Q: The target is a nucleotidyltransferase substrate binding protein from a Bacillota bacterium.

Target sequence: MDRLTERLQSAKRALTNLDEALTIEIPSALERDATIKRFELAFEAAWKAVKEYLWVHEGLDLASPKSVIRSCREIGLLSEEQTVTVLRMTDDRNLAVHTYNDALAEEIYSRIREHAILLNHWLKAIYRYF

Starting nanobody, numbered sequentially rather than by an antibody scheme: EVQLVESGGGLVQPGGSLRLSCAASGFTFSDYSMAWFRQAPGKEREFVAESISDSDIFYGASVVGRFTMSRDDSKNTVYLQMNSLRAEDTAVYYCAANLKGSVSLFYAYWGQGTLVTVSS

Backbone model:
Amino acid sequence: MDRLTERLQSAKRALTNLDEALTIEIPSALERDATIKRFELAFEAAWKAVKEYLWVHEGLDLASPKSVIRSCREIGLLSEEQTVTVLRMTDDRNLAVHTYNDALAEEIYSRIREHAILLNHWLKAIYRYF
Amino acid sequence: EVQLVESGGGLVQPGGSLRLSCAASGFTFSDYSMAWFRQAPGKEREFVAESISDSDIFYGASVVGRFTMSRDDSKNTVYLQMNSLRAEDTAVYYCAANLKGSVSLFYAYWGQGTLVTVSS
Repeated sequence: MDRLTERLQSAKRALTNLDEALTIEIPSALERDATIKRFELAFEAAWKAVKEYLWVHEGLDLASPKSVIRSCREIGLLSEEQTVTVLRMTDDRNLAVHTYNDALAEEIYSRIREHAILLNHWLKAIYRYF
Repeated sequence: EVQLVESGGGLVQPGGSLRLSCAASGFTFSDYSMAWFRQAPGKEREFVAESISDSDIFYGASVVGRFTMSRDDSKNTVYLQMNSLRAEDTAVYYCAANLKGSVSLFYAYWGQGTLVTVSS
């Protein structure tokens, strides 16, 4: 199994774990925090899979999530509107990792379902190897 | 009973164009994301495009810039305009549907497929 396939499978598992957490309608603070952590992991796995795709298929060696996202816009994989949305998602991941309190956690959590849907679509765009 | 029926497949020369249609029935069309997938002989099924709404469409990397998906909720139909066709676009093209807001990578409903052959 090649490295791109392994990265895609890891991203699918992380997204599945996130999706399971999102089935909880009224989460406790613990469940909310676990969902935010699963979002961080899903985001990390997804952008690493897209990075590997860009390396293998476009010859692009990119070092950051935002550079990967902008390259997806340049090659047409994301529209300009989709790019703005994915960049905002990156900001939420950075906030979750860097600074954390209950008010911020609730704010980030309110957007995670939209982020999960977007991550699934982003992953599907490079589905060629499944 | 849910039905997704693809049409418009056929033989086309490289560089040519085809327009596929998928007529849907048996569910409230506006509640569903509609997608196109394709499967070439001996290969795994590949994502082609998905339309959540008229303006929110995602494309697979192999077709972006060449294929355009659209949906007409008034006719319960989605379309795939395929331009600049290449030999590697040869595949059976499938229409699929899943509830909007679902994060699953699996689709609830699938059509029977329509064959597109790109050959000289």

A: All structures and binding effects discussed here come from computed models of the complex, not from measurements.

Q: What happens when the binder takes I52E and V103F together?

A: Ile52 in CDR2 rests against target His121. Val103 in CDR3 touches target Asp19 and Ala116, and its backbone hydrogen-bonds to Asn120. The pair is predicted to diminish binding greatly, so the starting design remains the parent, the one the next step builds on. No reliable pose emerges. A misplaced charge or excess bulk could be responsible, but the two swaps cannot be separated.

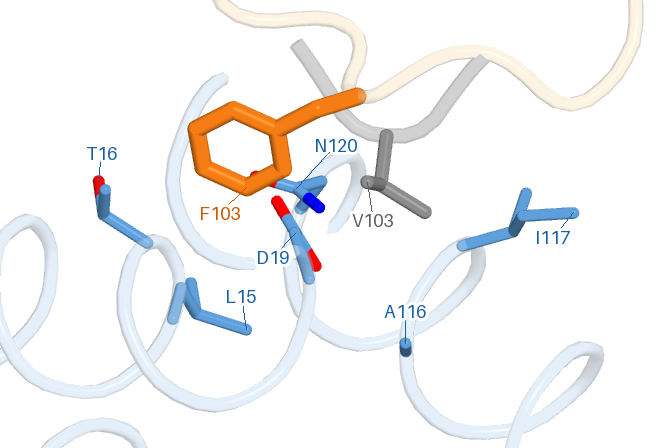
V103F laid onto the parent's pose near target Asp19, Ala116 and Asn120, with the old side chain gray, the new one orange and target residues blue. The close-ups each come from a single predicted structure, whose polar contacts are dashed; the text goes by what most predictions agree on, which may be fewer bonds.

Q: What about G101R in CDR3?

A: Gly101 only grazes target Arg113 and Ile117. The variant is predicted to bind more tightly and becomes the parent. Arg101 forms a backbone hydrogen bond with target Arg113, while binder Val103 gains contact with target Leu22, and binder Leu105 with target Phe130. These additions may outweigh the cost of bringing two positive charges together.

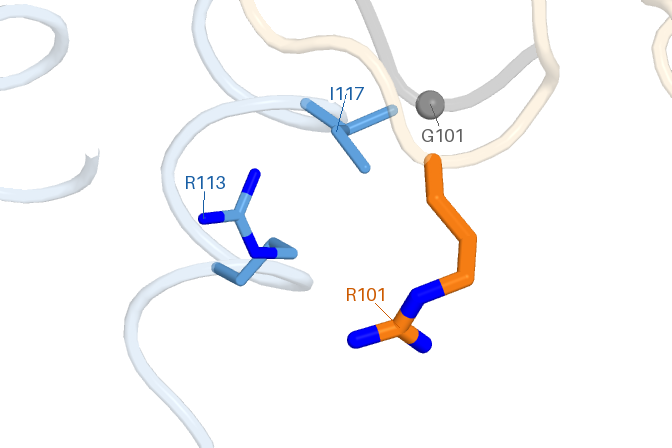
G101R beside target Arg113 and Ile117.

Q: How do E50R and S102I fare?

A: Glu50 in CDR2 touches and hydrogen-bonds to target His121 and forms a salt bridge with Lys124. Ser102 in CDR3 brushes target Ile117. This design is predicted to bind far more weakly and is dropped. It has no dependable pose to inspect. Arginine would plausibly repel target Lys124, though the other swap may contribute.

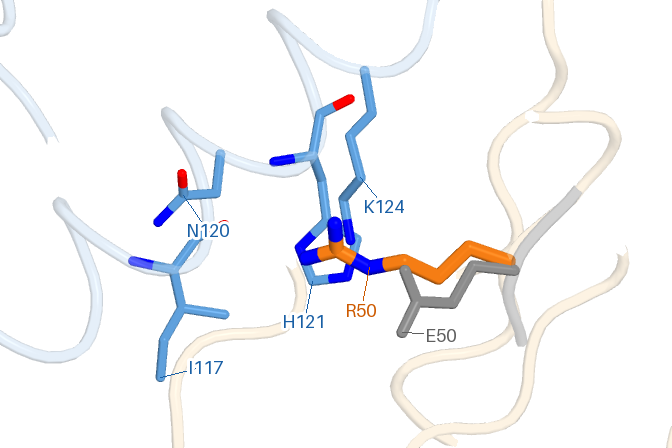
E50R laid onto the parent's pose near target His121 and Lys124.

Q: And V103Q alone?

A: Val103 sits among the target's Asp19, Leu22, Ala116 and Ile117, with its backbone bonded to Asn120. The swap is predicted to diminish binding sharply, so valine stays. Glutamine keeps most of those contacts but loses target Ile117, and binder Arg101 loses its bond to target Arg113. This largely nonpolar patch probably suits a compact hydrophobic side chain better than a longer polar one.

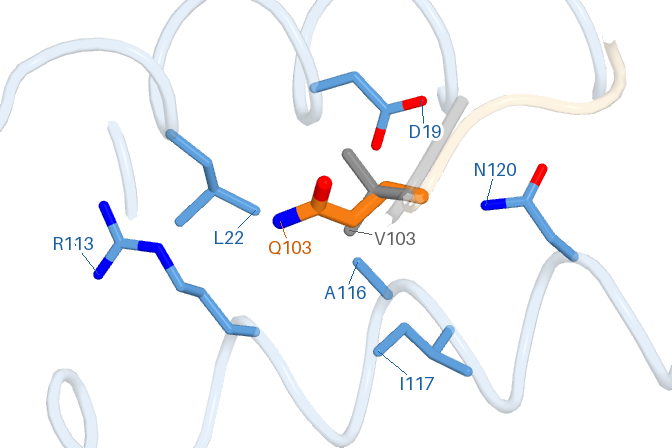
V103Q among target Asp19, Leu22, Ala116, Ile117 and Asn120.

Q: What does I57Q do in CDR2?

A: Ile57 makes a backbone hydrogen bond with target Gln82. Predicted binding is essentially unchanged, and the parent is kept. Gln57 makes the same bond, which suggests that the side chain matters little here.

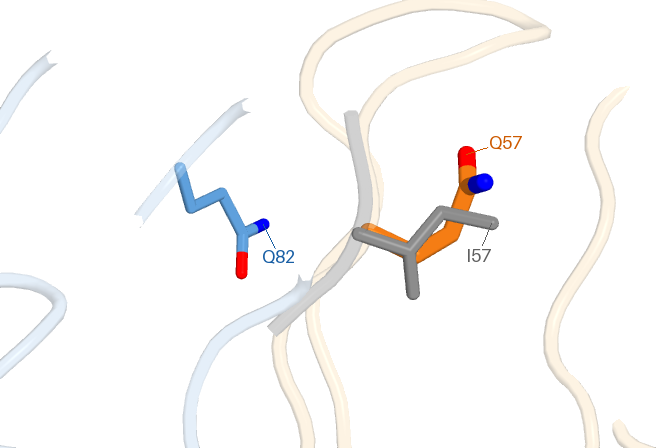
I57Q next to target Gln82.

Q: What about Y107D in CDR3?

A: Tyr107 hydrogen-bonds to target Lys124. With aspartate, the nanobody is predicted to bind more weakly, so tyrosine stays. Asp107 finds no lasting partner, and binder Phe58, Arg101 and Val103 lose their respective contacts with target Leu118, Arg113 and Leu22. An acid near a lysine looks attractive, but aspartate may be too short to reach.

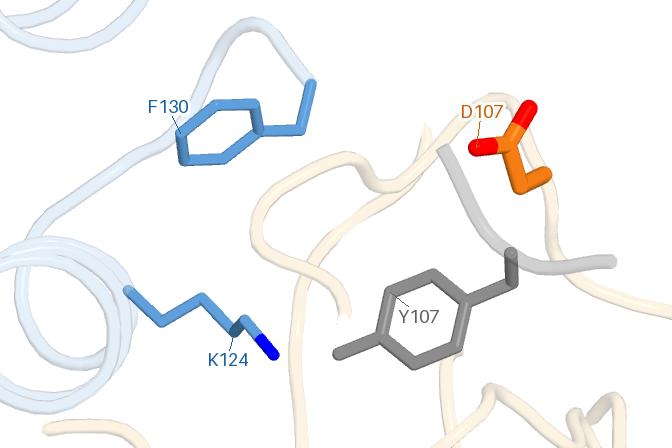
Y107D with target Lys124 and Phe130.

Q: How does D56T in CDR2 turn out?

A: Asp56 hydrogen-bonds to target Gln82. This step is predicted to diminish binding greatly and is not carried forward. Thr56 has no consistent target contact, although binder Tyr107 now leans on target Lys124. Threonine's hydroxyl apparently cannot reproduce the carboxylate's hydrogen bond.

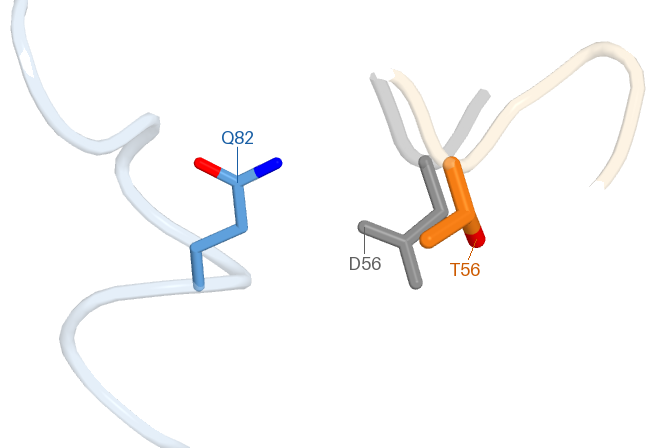
D56T beside target Gln82.

Q: Suppose F58Y and Y59V go in together, both in CDR2?

A: Phe58 nestles against target Leu78, Gln82, Leu118 and His121, whereas Tyr59 just skims target Leu77 and Ala125. The design is predicted to bind about as well as the parent, which stays. Tyr58 keeps target Gln82 and His121 but loses both leucines, Val59 remains peripheral, and binder Val103 loses target Leu22. Keeping an aromatic ring at 58 may be enough, though the swaps could mask each other.

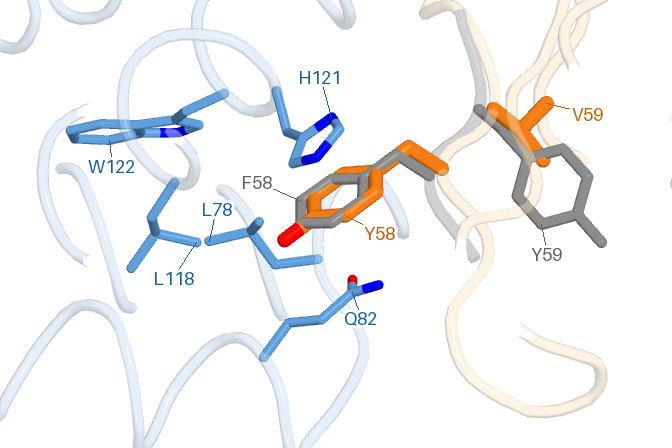
F58Y and Y59V with target Leu78, Gln82, Leu118 and His121.

Q: And F58D?

A: This removes the ring lying against target Leu78, Gln82, Leu118 and His121. The variant is predicted to bind much more weakly and is discarded. Its placement is too uncertain to give contacts, but a small charged group is probably a poor substitute for a ring beside two leucines.

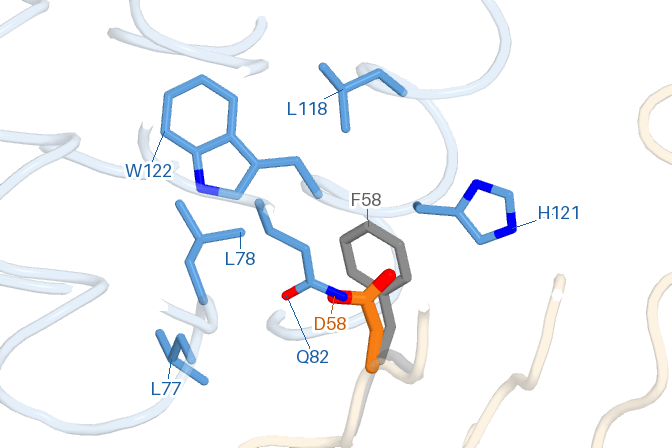
F58D laid onto the parent's pose among target Leu78, Gln82, Leu118 and His121.

Q: What comes of E50D?

A: Glu50 engages target His121 and Lys124. The swap leaves predicted binding about level, so the parent keeps glutamate. Asp50 preserves the packing and hydrogen bond with the histidine and the salt bridge with the lysine. Negative charge seems to matter more here than length.

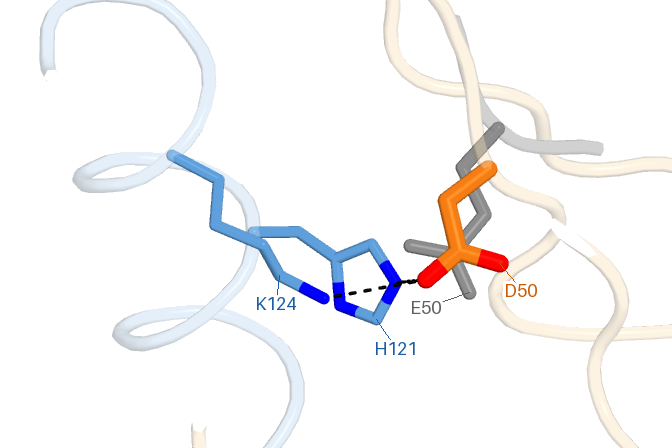
E50D facing target His121 and Lys124.

Q: What about R101H?

A: Arg101 has a backbone hydrogen bond with target Arg113, despite their like charges. Histidine is predicted to diminish binding, so arginine stays. His101 makes only glancing contact with target Arg113 and Ile117, much as glycine does, and binder Val103 loses target Leu22. Easing the repulsion apparently does not repay the lost contacts.

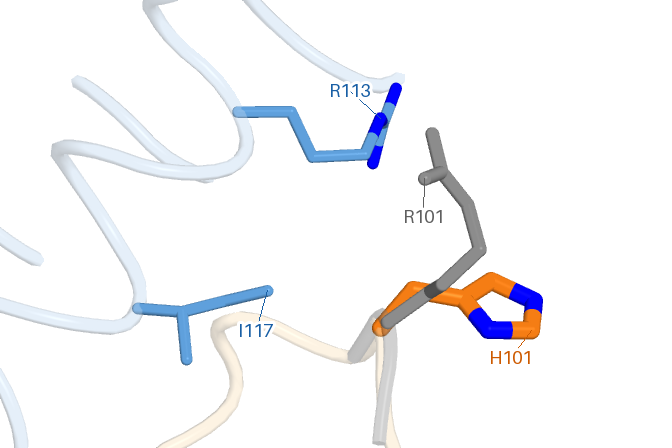
R101H near target Arg113 and Ile117.

Q: How does L105F combined with Y107D do?

A: Leu105 in CDR3 lies against target Lys12, Asn120 and Phe130, and Tyr107 bonds to target Lys124. The combination is predicted to bind more weakly and is set aside. Neither new residue holds a stable contact with the target. Since Y107D alone is also unfavorable, the phenylalanine's own effect is unclear.

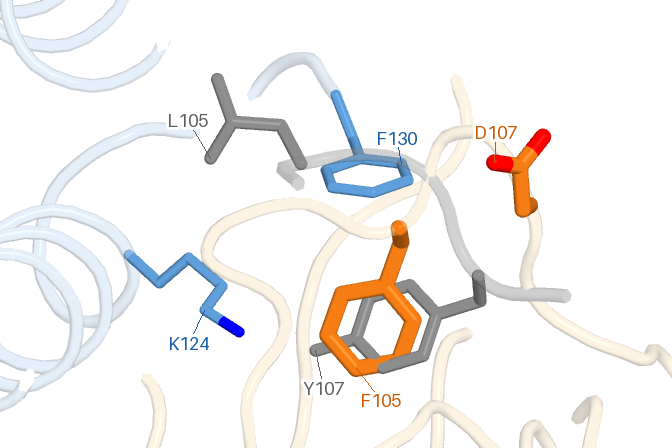
L105F and Y107D near target Lys124 and Phe130, with the parent laid onto the new pose.

Q: What happens with D56Y?

A: Asp56 supplies a hydrogen bond to target Gln82. With tyrosine there, the design is predicted to bind far more weakly, and the parent stands. Tyr56 loses that bond and scarcely reaches target Thr85 and Leu118, while binder Tyr107 gains packing against target Lys124. A small and a large replacement fare alike, which points to the aspartate's bond as the likely missing piece.

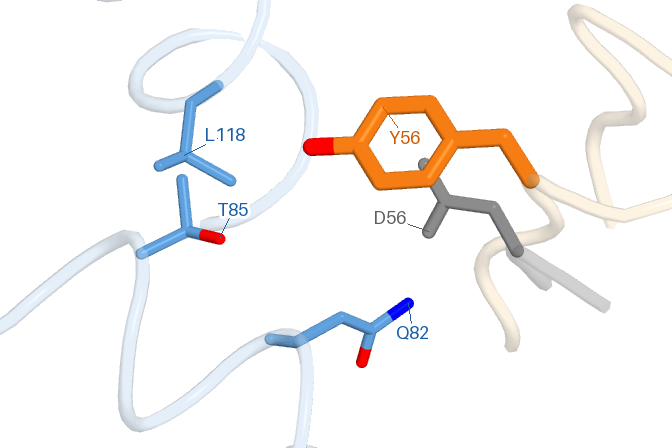
D56Y with target Gln82, Thr85 and Leu118.

Q: And Y107F?

A: Tyr107 hydrogen-bonds to target Lys124, and this swap removes its hydroxyl. Predicted binding hardly moves, so tyrosine is retained. Phe107 only brushes the lysine, and binder Val103 loses target Leu22. Set beside the aspartate result, this suggests that the ring matters more than the hydrogen bond, though the contacts do not show why.

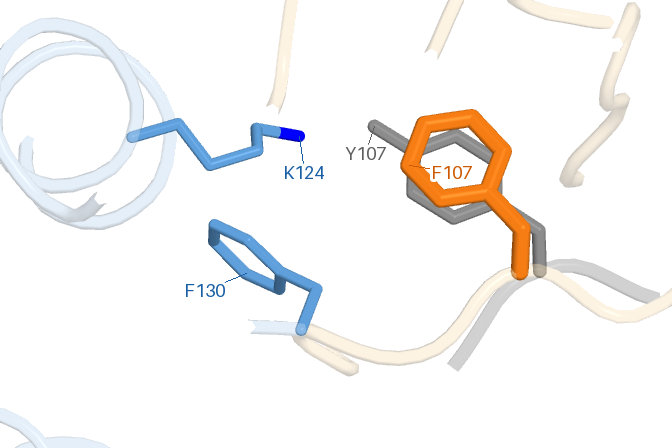
Y107F beside target Lys124 and Phe130.

Q: What do R101Y and L105W do together?

A: Arg101 has its backbone bond with target Arg113, and Leu105 touches target Lys12, Asn120 and Phe130. The pair is predicted to boost binding and gives the new parent. Tyr101 rests on target Ile117. Trp105 spreads across target Lys12, Leu123, Lys124 and Tyr127 and hydrogen-bonds to Asn120. Binder Val103 gives up target Leu22 and its own bond to Asn120. The broad indole ring and the removal of a like-charge pairing may both help, but neither swap can be credited alone.

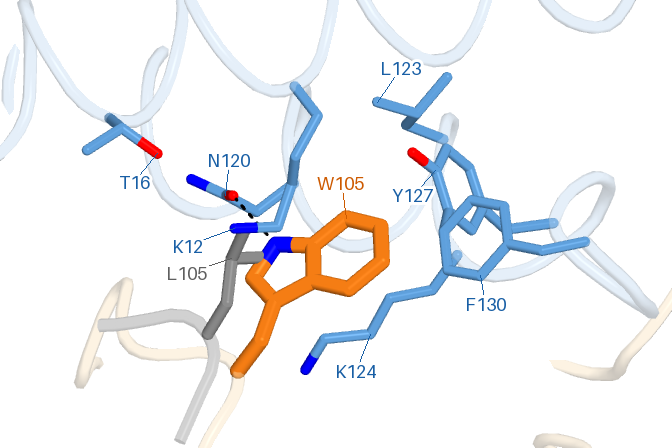
L105W among target Lys12, Asn120, Leu123, Lys124 and Tyr127.

Q: Which design is best overall?

A: It is this last parent, which differs from the start by G101Y and L105W. It is predicted to bind far more tightly than the starting nanobody, with moderate confidence in the modelled interface.

Final sequence: EVQLVESGGGLVQPGGSLRLSCAASGFTFSDYSMAWFRQAPGKEREFVAESISDSDIFYGASVVGRFTMSRDDSKNTVYLQMNSLRAEDTAVYYCAANLKYSVSWFYAYWGQGTLVTVSS

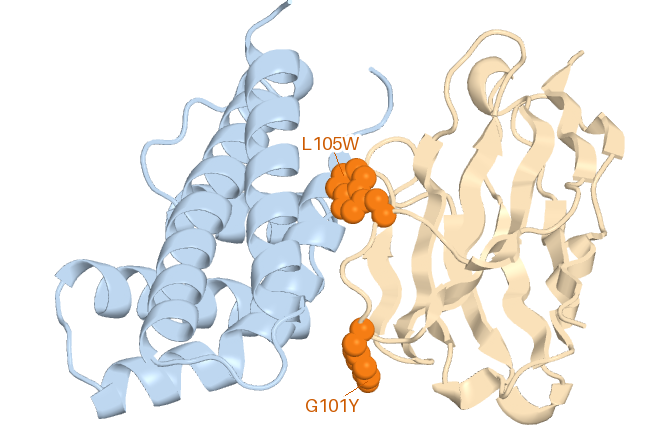
The whole final complex, with the target pale blue, the binder pale orange and the side chains changed by G101Y and L105W as orange spheres.

Q: So what does this target want from a binder?

A: In CDR2, the predictions favor an acid of either length at 50 for target His121 and Lys124, aspartate at 56 for target Gln82, and an aromatic ring at 58 against target Gln82 and His121. Position 57 seems to contribute through its backbone. The binder's framework residues Glu46, Phe47, Ala61 and Val64 also touch the target, but no step probes them.

In CDR3, they favor compact, nonpolar valine at 103, an aromatic ring at 107, and tyrosine at 101 paired with tryptophan at 105, lying along the target's stretch from Ile117 to Tyr127.

They disfavor threonine or tyrosine at binder position 56, aspartate in place of the rings at 58 and 107, glutamine at 103, and histidine in place of arginine at 101. Arginine at 50, glutamate at 52 and phenylalanine at 103 also look risky, although each appears only alongside another swap.